User: The target is Regulatory protein RecX from Gammaproteobacteria, and the binder is a 79-residue minibinder.
Target sequence (possibly one domain of the protein): MGYMDGKSTLVEVRVAAMDLLARREHSRRELHNKLERRFSEDQVAQALQTLAAEGLQSDSRFAEAFVRQRSQRGYGPLRIRQELRQRGISDALVAETLESCDVDWYEALEGVVERKYGGHPATDLKEKARRQRFLLYRGFAGEQIREVLD
Starting binder sequence, the first reference: MEVIESSNPDVQPAFFEKTVPASASKEEIKEIKEAFKKEAEEYAKKNGLKITVVRAHARSDDEDDDVDVRMLVLFEKEE

In silico complex, binder last:
Amino acid sequence: MGYMDGKSTLVEVRVAAMDLLARREHSRRELHNKLERRFSEDQVAQALQTLAAEGLQSDSRFAEAFVRQRSQRGYGPLRIRQELRQRGISDALVAETLESCDVDWYEALEGVVERKYGGHPATDLKEKARRQRFLLYRGFAGEQIREVLD
Amino acid sequence: MEVIESSNPDVQPAFFEKTVPASASKEEIKEIKEAFKKEAEEYAKKNGLKITVVRAHARSDDEDDDVDVRMLVLFEKEE
């Protein structure tokens, strides 16, 4: 697996990274994983260090955008925390981001239940258990799920 | 426009973003991108900067009906 060498390859890495960042925020790990498929490890690391120093890449902005997007898609904080960690966001930044966001997780959970089940109560215990498992998979806390499903 | 503080004093990144409904036309999206460019050019002129990078995209998430129009700009000091 040969890569082009020299200054032109670093420029190509930078261009590819900036195209990705123009579409949305990315974590440093996310960009690294996408770009290492096409370019050498050393050149990717160098380009990303420069982009982070320039502020074009930011784990903090990525985390904030990610929480907003995932909560709007009906995912709860437990799953979002896990997904942020997988994308290389530090535990401290994950906690800070979730603490400072303006998402009301109870209201988010109610929205998911309304969209999925149309406000119709579970007809038996088996259905209630299925609903609980789905909402746990979405990353909501069991205590909140019980409050909303009751 | 959101101007981002850079640890490199010669470079100042900025982002523009606007969300529009999925029903927005290609012409509406083009007008948004042009408005972003105009605002960036006015900022650069006012602050003695030049624009060295412009990247604009419009995208939506999978099942979402909204479109995010986004532009990345890099300013540098004029020589």
Every structure and every binding effect discussed here is a model's prediction, not a laboratory measurement. To begin, does L74F, on the binder's third strand, damage binding to the target?

Model: It does; binding is predicted to suffer badly, so the reference stays as it is. In the reference, the binder's Leu74 rests against the target's Leu56, one aliphatic side chain against another. The variant's modelled pose is too uncertain to show what Phe74 touches. A likely reason is size: the bulkier aromatic ring may not fit where leucine does.

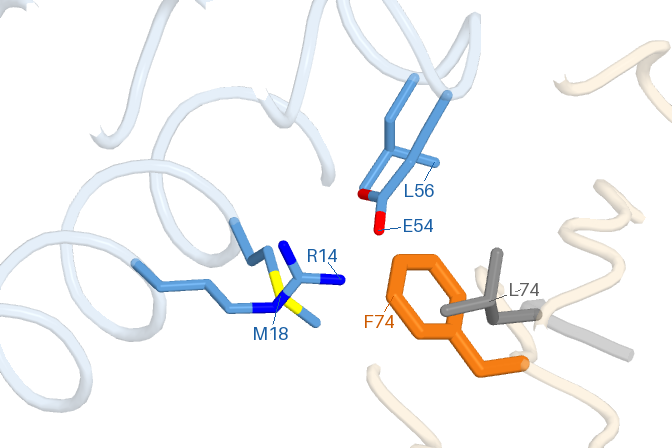
L74F in close-up, with the old side chain gray, the new one orange and the target's Arg14, Met18, Glu54 and Leu56 blue. The close-ups each come from a single predicted structure, whose polar contacts are dashed; only those that persist from model to model count as bonds in the text.

User: Could you give me your verdict on H57F, on the second strand: a help, a hindrance, or neither?

Model: A hindrance, by prediction, though not among the most severe. The binder's His57 lies against the target's Ala22 and Arg23 in the reference. Phenylalanine keeps an aromatic ring but gives up histidine's polar nitrogens, which may matter beside a charged arginine. The new contacts can't be read reliably, so that remains a guess. His57 stays.

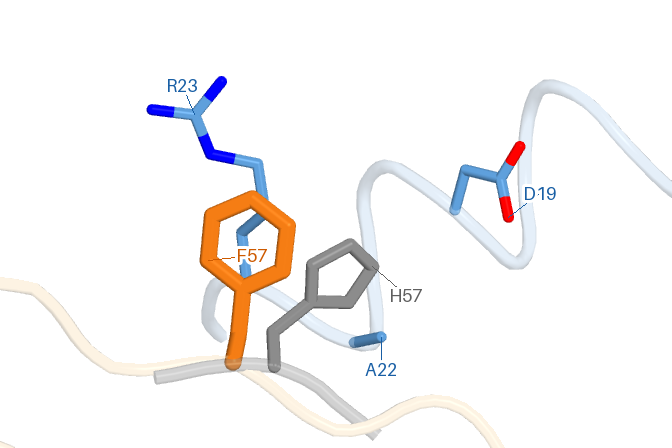
H57F in close-up, with the target's Asp19, Ala22 and Arg23.

User: I'm wondering whether N8I in the first loop, together with D61H on the second strand, makes this a weaker binder.

Model: Not weaker, just about equivalent in the predictions, and neither mutation is carried forward. Asn8 hardly meets the target in the reference, whereas Ile8 lies against the target's Ala53 and Glu54. Meanwhile Asp61 gives up its hydrogen bond to the target's Gln69, and His61 finds no steady partner. Elsewhere, the binder's Glu63 gains a salt bridge with the target's Arg73, but Ile4, Arg59 and Arg70 each lose some packing. The gains and losses may roughly cancel.

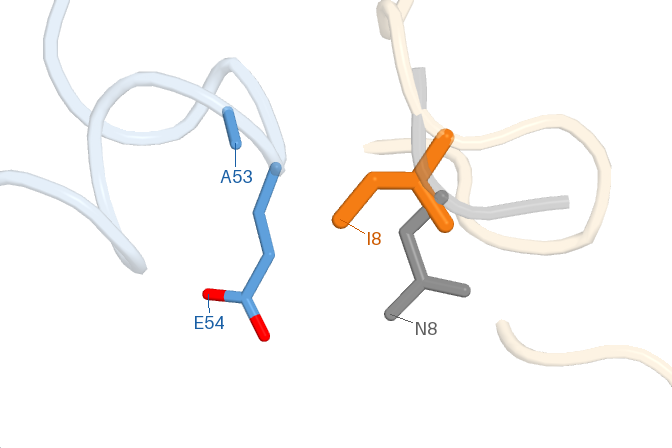
N8I in close-up, with the target's Ala53 and Glu54.

User: Is the variant with R59L and R70K, on neighboring strands, likely to gain or lose affinity?

Model: Likely to lose affinity, and by a wide margin in the predictions. In the reference, Arg59 packs on the target's Arg23 and Arg24, despite sitting close to Arg24's like charge. Arg70 does more: its side chain hydrogen-bonds to the backbone of Leu21 and Ala22, and it forms a salt bridge with the target's Glu25. Lysine keeps the positive charge but has fewer groups for hydrogen bonding, which may be part of the problem. The variant's pose is unclear, and the two changes can't be separated. Both arginines remain.

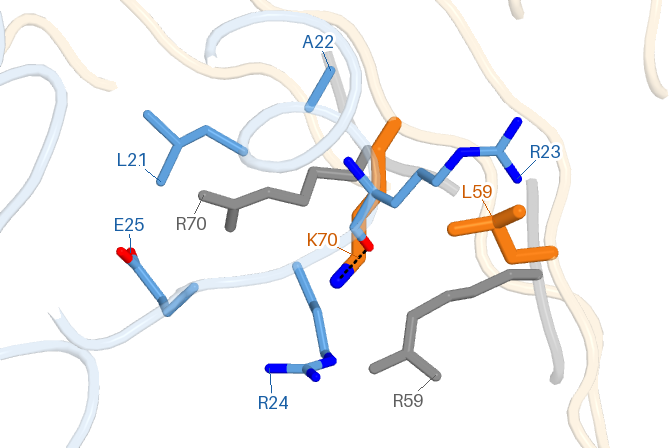
R59L and R70K in close-up, with the target's Leu21, Ala22, Arg23, Arg24 and Glu25.

User: Would I4E, in the first loop, combined with L72H, on the third strand, compromise the binder's hold on the target?

Model: Yes, very likely; the predicted loss is large, and the reference is unchanged. Ile4 packs on the target's Gly55, while Leu72 covers Leu21, Ala22 and Leu56. Both mutations swap a greasy side chain for a more polar one, which probably suits these contacts poorly. No dependable new contacts emerge, and the pair doesn't show which change costs more.

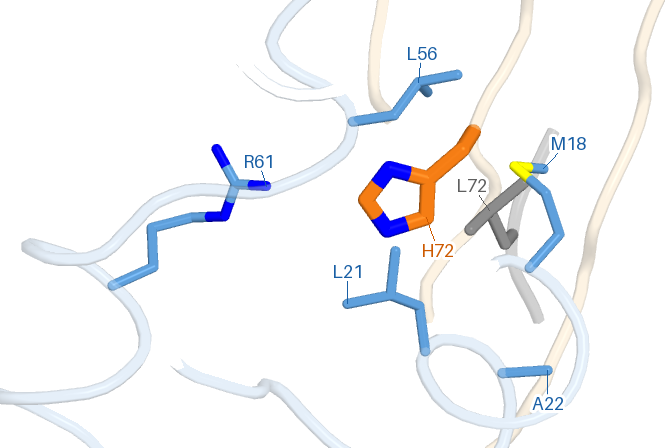
L72H in close-up, with the target's Met18, Leu21, Ala22, Leu56 and Arg61.

User: Does F15W, on the first strand, damage binding?

Model: It does; binding is predicted to be worse, so Phe15 is kept. That ring packs on the target's Leu56 and Arg61. Tryptophan is also aromatic but larger, so the extra bulk may be hard to accommodate. The model doesn't settle on a pose for the variant, so this can't be checked from its contacts.

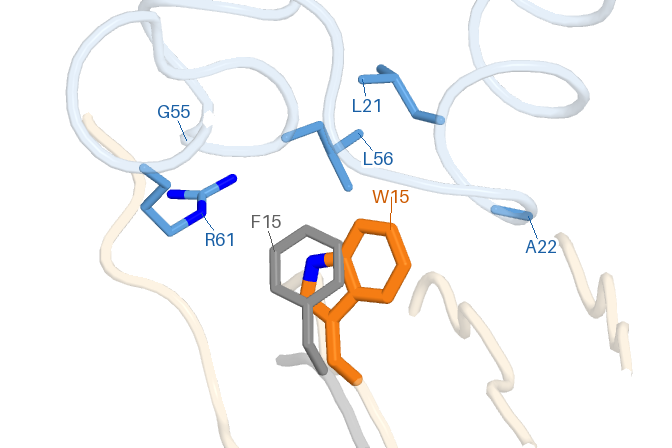
F15W in close-up, with the target's Leu21, Ala22, Gly55, Leu56 and Arg61.

User: What is your verdict on L72E with L74S, both on the third strand: help, hindrance or neither?

Model: A hindrance, and a large one by prediction. Leu72 and Leu74 both pack on the target's Leu56, and Leu72 also reaches Leu21 and Ala22. A charged glutamate and a small, polar serine are poor replacements for greasy contact, which plausibly explains the drop. The new interface is too uncertain to describe, and the two effects are entangled. Both leucines stay.

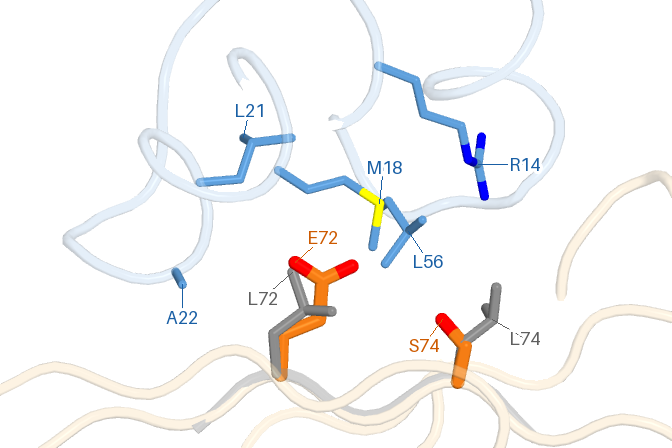
L72E and L74S, with the variant laid onto the earlier design's pose, near the target's Arg14, Met18, Leu21, Ala22 and Leu56.

User: Does S7K, in the first loop, make the binder weaker?

Model: Not weaker; it is predicted to be stronger, and S7K is carried into the new reference. Ser7 pairs with the target's Ala53 backbone to backbone, and its side chain adds a hydrogen bond to that same backbone. Lys7 keeps the backbone pairing, loses the side-chain bond, and packs on Ala53 instead. Its longer chain probably offers more surface for that contact.

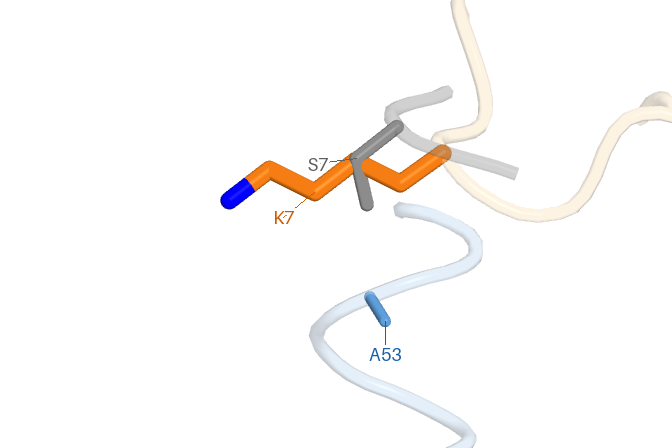
S7K in close-up, with the target's Ala53.

User: Starting from that reference, is V11K in the loop plus V53E on the second strand likely to gain or lose affinity?

Model: Likely to lose affinity, with a large predicted drop, so neither is kept. On paper the contacts look attractive: Lys11 forms a salt bridge with the target's Glu54, and Glu53 forms one with Arg14 while still touching Met18. However, Lys7 loses its packing on Ala53, and the binder's Asp65 loses its salt bridge with Arg73, although Glu63 picks one up. One possible reason is that a charged glutamate is a poor match for greasy Met18, but the pair doesn't isolate it.

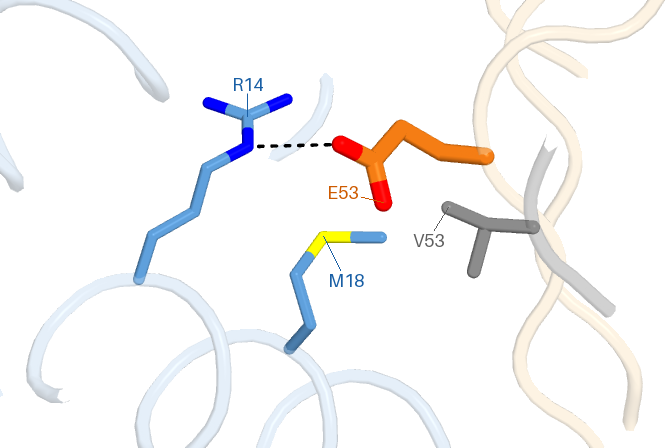
V53E in close-up, with the target's Arg14 and Met18.

User: Would E5D, in the first loop, together with D65R, on the third strand, compromise the hold?

Model: Unlikely; the hold is predicted to tighten, and both mutations join the reference. The contacts don't explain why. Residue 5 only grazes the target before and after, and Arg65 gives up Asp65's salt bridge with the target's Arg73 without finding a steady replacement. The benefit belongs to the pair, with no way to divide it.

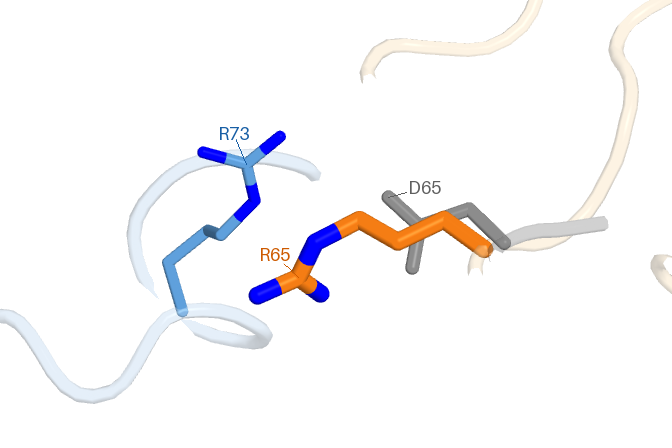
D65R in close-up, with the target's Arg73.

User: Does V53E, this time with L72V on the third strand, damage binding?

Model: It does, severely, according to the predictions; the reference keeps both original residues. Glu53 again bridges to the target's Arg14 and touches Met18. Val72 holds on to Ala22 but loses Leu72's contacts with Leu21 and Leu56. Valine is greasy but shorter, so lost reach is a reasonable suspect, though V53E may contribute too.

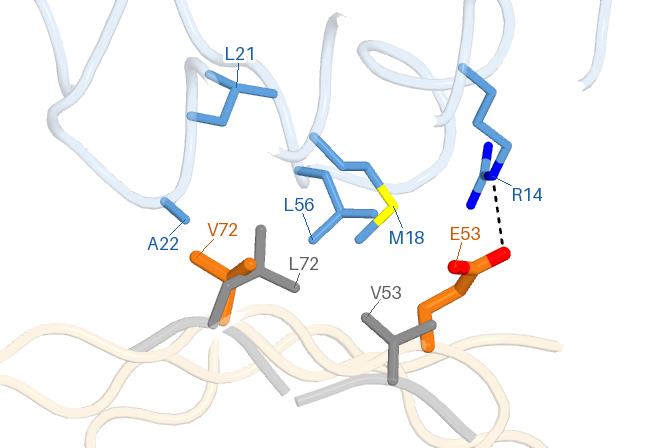
V53E and L72V in close-up, with the target's Arg14, Met18, Leu21, Ala22 and Leu56.

User: And L72V with D62R, a loop mutation: help, hindrance or neither?

Model: A hindrance, again with a large predicted loss, so neither is adopted. Residue 62 has no steady contact with the target as either aspartate or arginine. Val72 once more keeps only Ala22, while the binder's His57 gains a hydrogen bond to Arg23. The shortened side chain at 72 is the likelier cause, but D62R isn't ruled out.

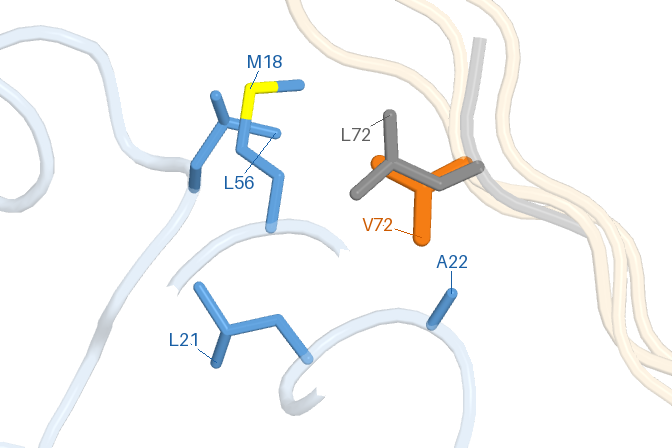
L72V in close-up, with the target's Met18, Leu21, Ala22 and Leu56.

User: Does P13A, on the first strand, with H57R, on the second, make a weaker binder?

Model: Yes, a much weaker one by prediction, and the reference stands. Ala13 still packs on the target's Leu56, as Pro13 does. Arg57 keeps His57's contacts with Ala22 and Arg23 and adds a salt bridge with Asp19, but it also brings a positive charge close to Arg23. That repulsion may outweigh the new bridge, though P13A could share the blame.

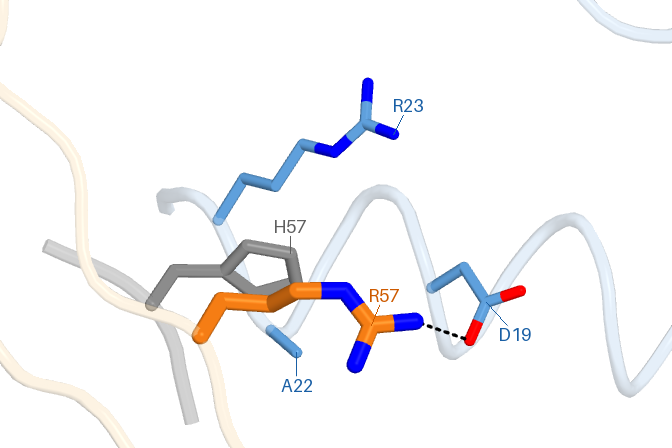
H57R in close-up, with the target's Asp19, Ala22 and Arg23.

User: Is V53Y, on the second strand, with D68T, on the third, likely to gain or lose affinity?

Model: Likely to gain affinity, and both mutations enter the reference. Tyr53 keeps Val53's packing on the target's Met18 and adds a hydrogen bond to Asp19. A tyrosine can do both jobs, having a greasy ring and a polar hydroxyl, which may account for the predicted gain. Residue 68 has no steady target contact before or after. Elsewhere, Asn8 now hydrogen-bonds to Glu54 and Leu72 reaches Met18. Still, the two mutations were only modelled together.

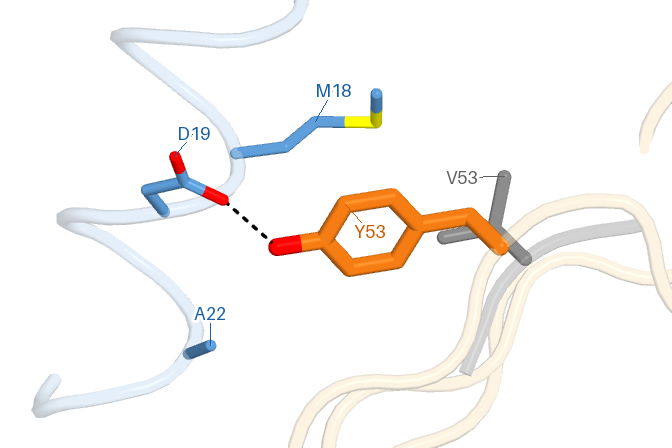
V53Y in close-up, with the target's Met18, Asp19 and Ala22.

User: Would Y53E combined with D61E, both on the second strand, compromise the hold?

Model: Yes, with a large predicted loss, so neither goes forward. Glu53 still packs on the target's Met18 but loses Tyr53's hydrogen bond to Asp19. Glu61 keeps Asp61's salt bridge with Arg73 and adds a hydrogen bond to Gln69. Placing a negative charge near acidic Asp19 is a plausible drawback, though the pair leaves that unproven.

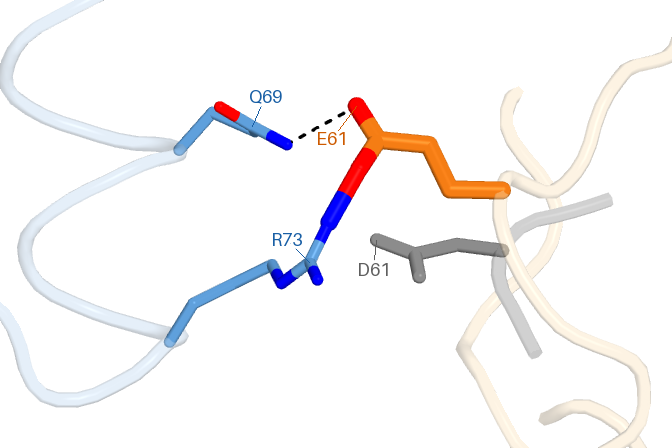
D61E in close-up, with the target's Gln69 and Arg73.

User: Does H57G with A58N, side by side on the second strand, damage binding?

Model: It does, and heavily by prediction; the reference is unchanged. His57 packs on the target's Ala22 and Arg23, whereas Gly57 only grazes Ala22 and Asn58 only brushes Arg23. Asn8 also loses its bond to Glu54, and Arg70 loses one to Ala22's backbone. Glycine has no side chain to fill the space, probably a major part of the loss, but A58N is not excluded.

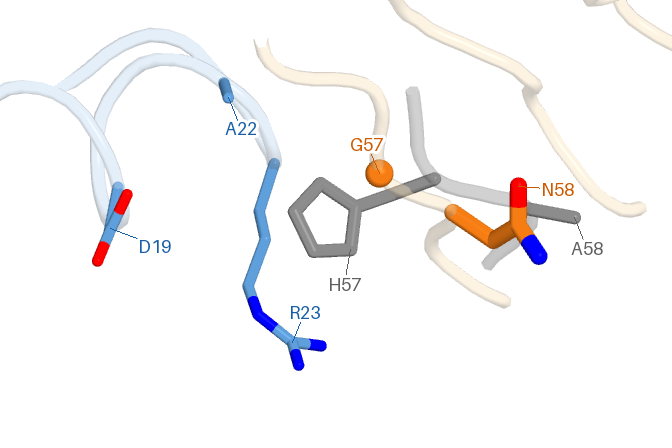
H57G and A58N in close-up, with the target's Asp19, Ala22 and Arg23.

User: What is the verdict on H57G with D62R instead?

Model: A hindrance, and again a large one in the predictions, so neither is kept. Gly57 has no steady contact with the target, and Asn8's bond to Glu54 disappears here too. Arg62, like Asp62, touches nothing steadily. The missing side chain at 57 is the natural suspect, without being isolated.

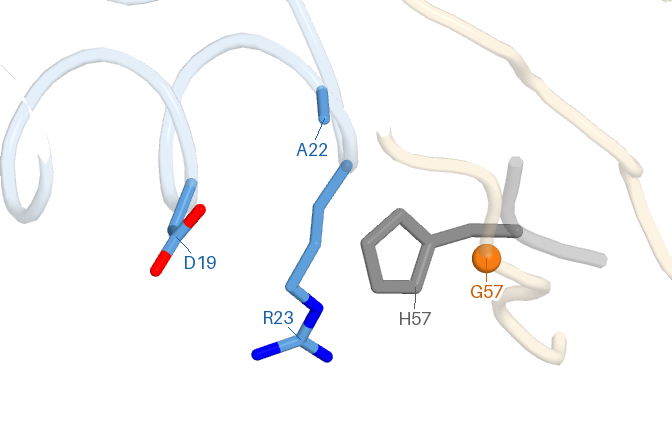
H57G in close-up, with the target's Asp19, Ala22 and Arg23.

User: Which design is best overall?

Model: The reference carrying E5D, S7K, V53Y, D65R and D68T, which is predicted to bind far better than the starting design.
Best design sequence: MEVIDSKNPDVQPAFFEKTVPASASKEEIKEIKEAFKKEAEEYAKKNGLKITYVRAHARSDDEDRDVTVRMLVLFEKEE

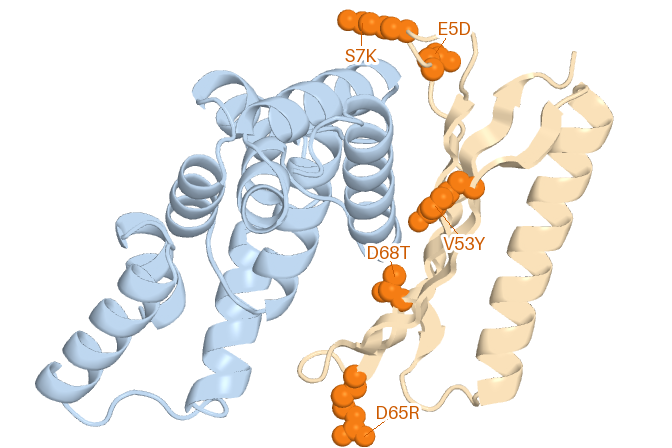
The whole complex, with the target pale blue, the binder pale orange, and the side chains that differ from the start shown as orange spheres.

User: So what does this target want from a binder?

Model: The predictions favor a greasy core with well-placed polar contacts around it. Leucines at 72 and 74 suit the patch around the target's Met18, Ala22 and Leu56. Every replacement tried there scores worse, whether polar, shorter or bulkier, although only L74F is tested alone. Phe15 fits the same patch near Leu56 and Arg61, and the larger tryptophan is disfavored.

Position 53 favors tyrosine, which can pack on Met18 and hydrogen-bond to Asp19. Glutamate there appears only in losing pairs, even when it gains a salt bridge. At 57, histidine is the best residue tried beside Ala22 and Arg23: phenylalanine alone is worse, and arginine and glycine lose in combination.

Arg70 appears valuable for reaching the backbone of Leu21 and Ala22 and pairing with Glu25, though it is tested only alongside R59L. Arg55, which pairs with Asp19, is never varied. In the first loop, Lys7 is favored on its own for its contact with Ala53.

What to avoid is trading greasy contact for charge, overfilling snug positions, or counting a new salt bridge as a sure gain. Some of the benefit, notably from E5D with D65R, remains unexplained by contacts, and whether any of these designs truly binds is unknown.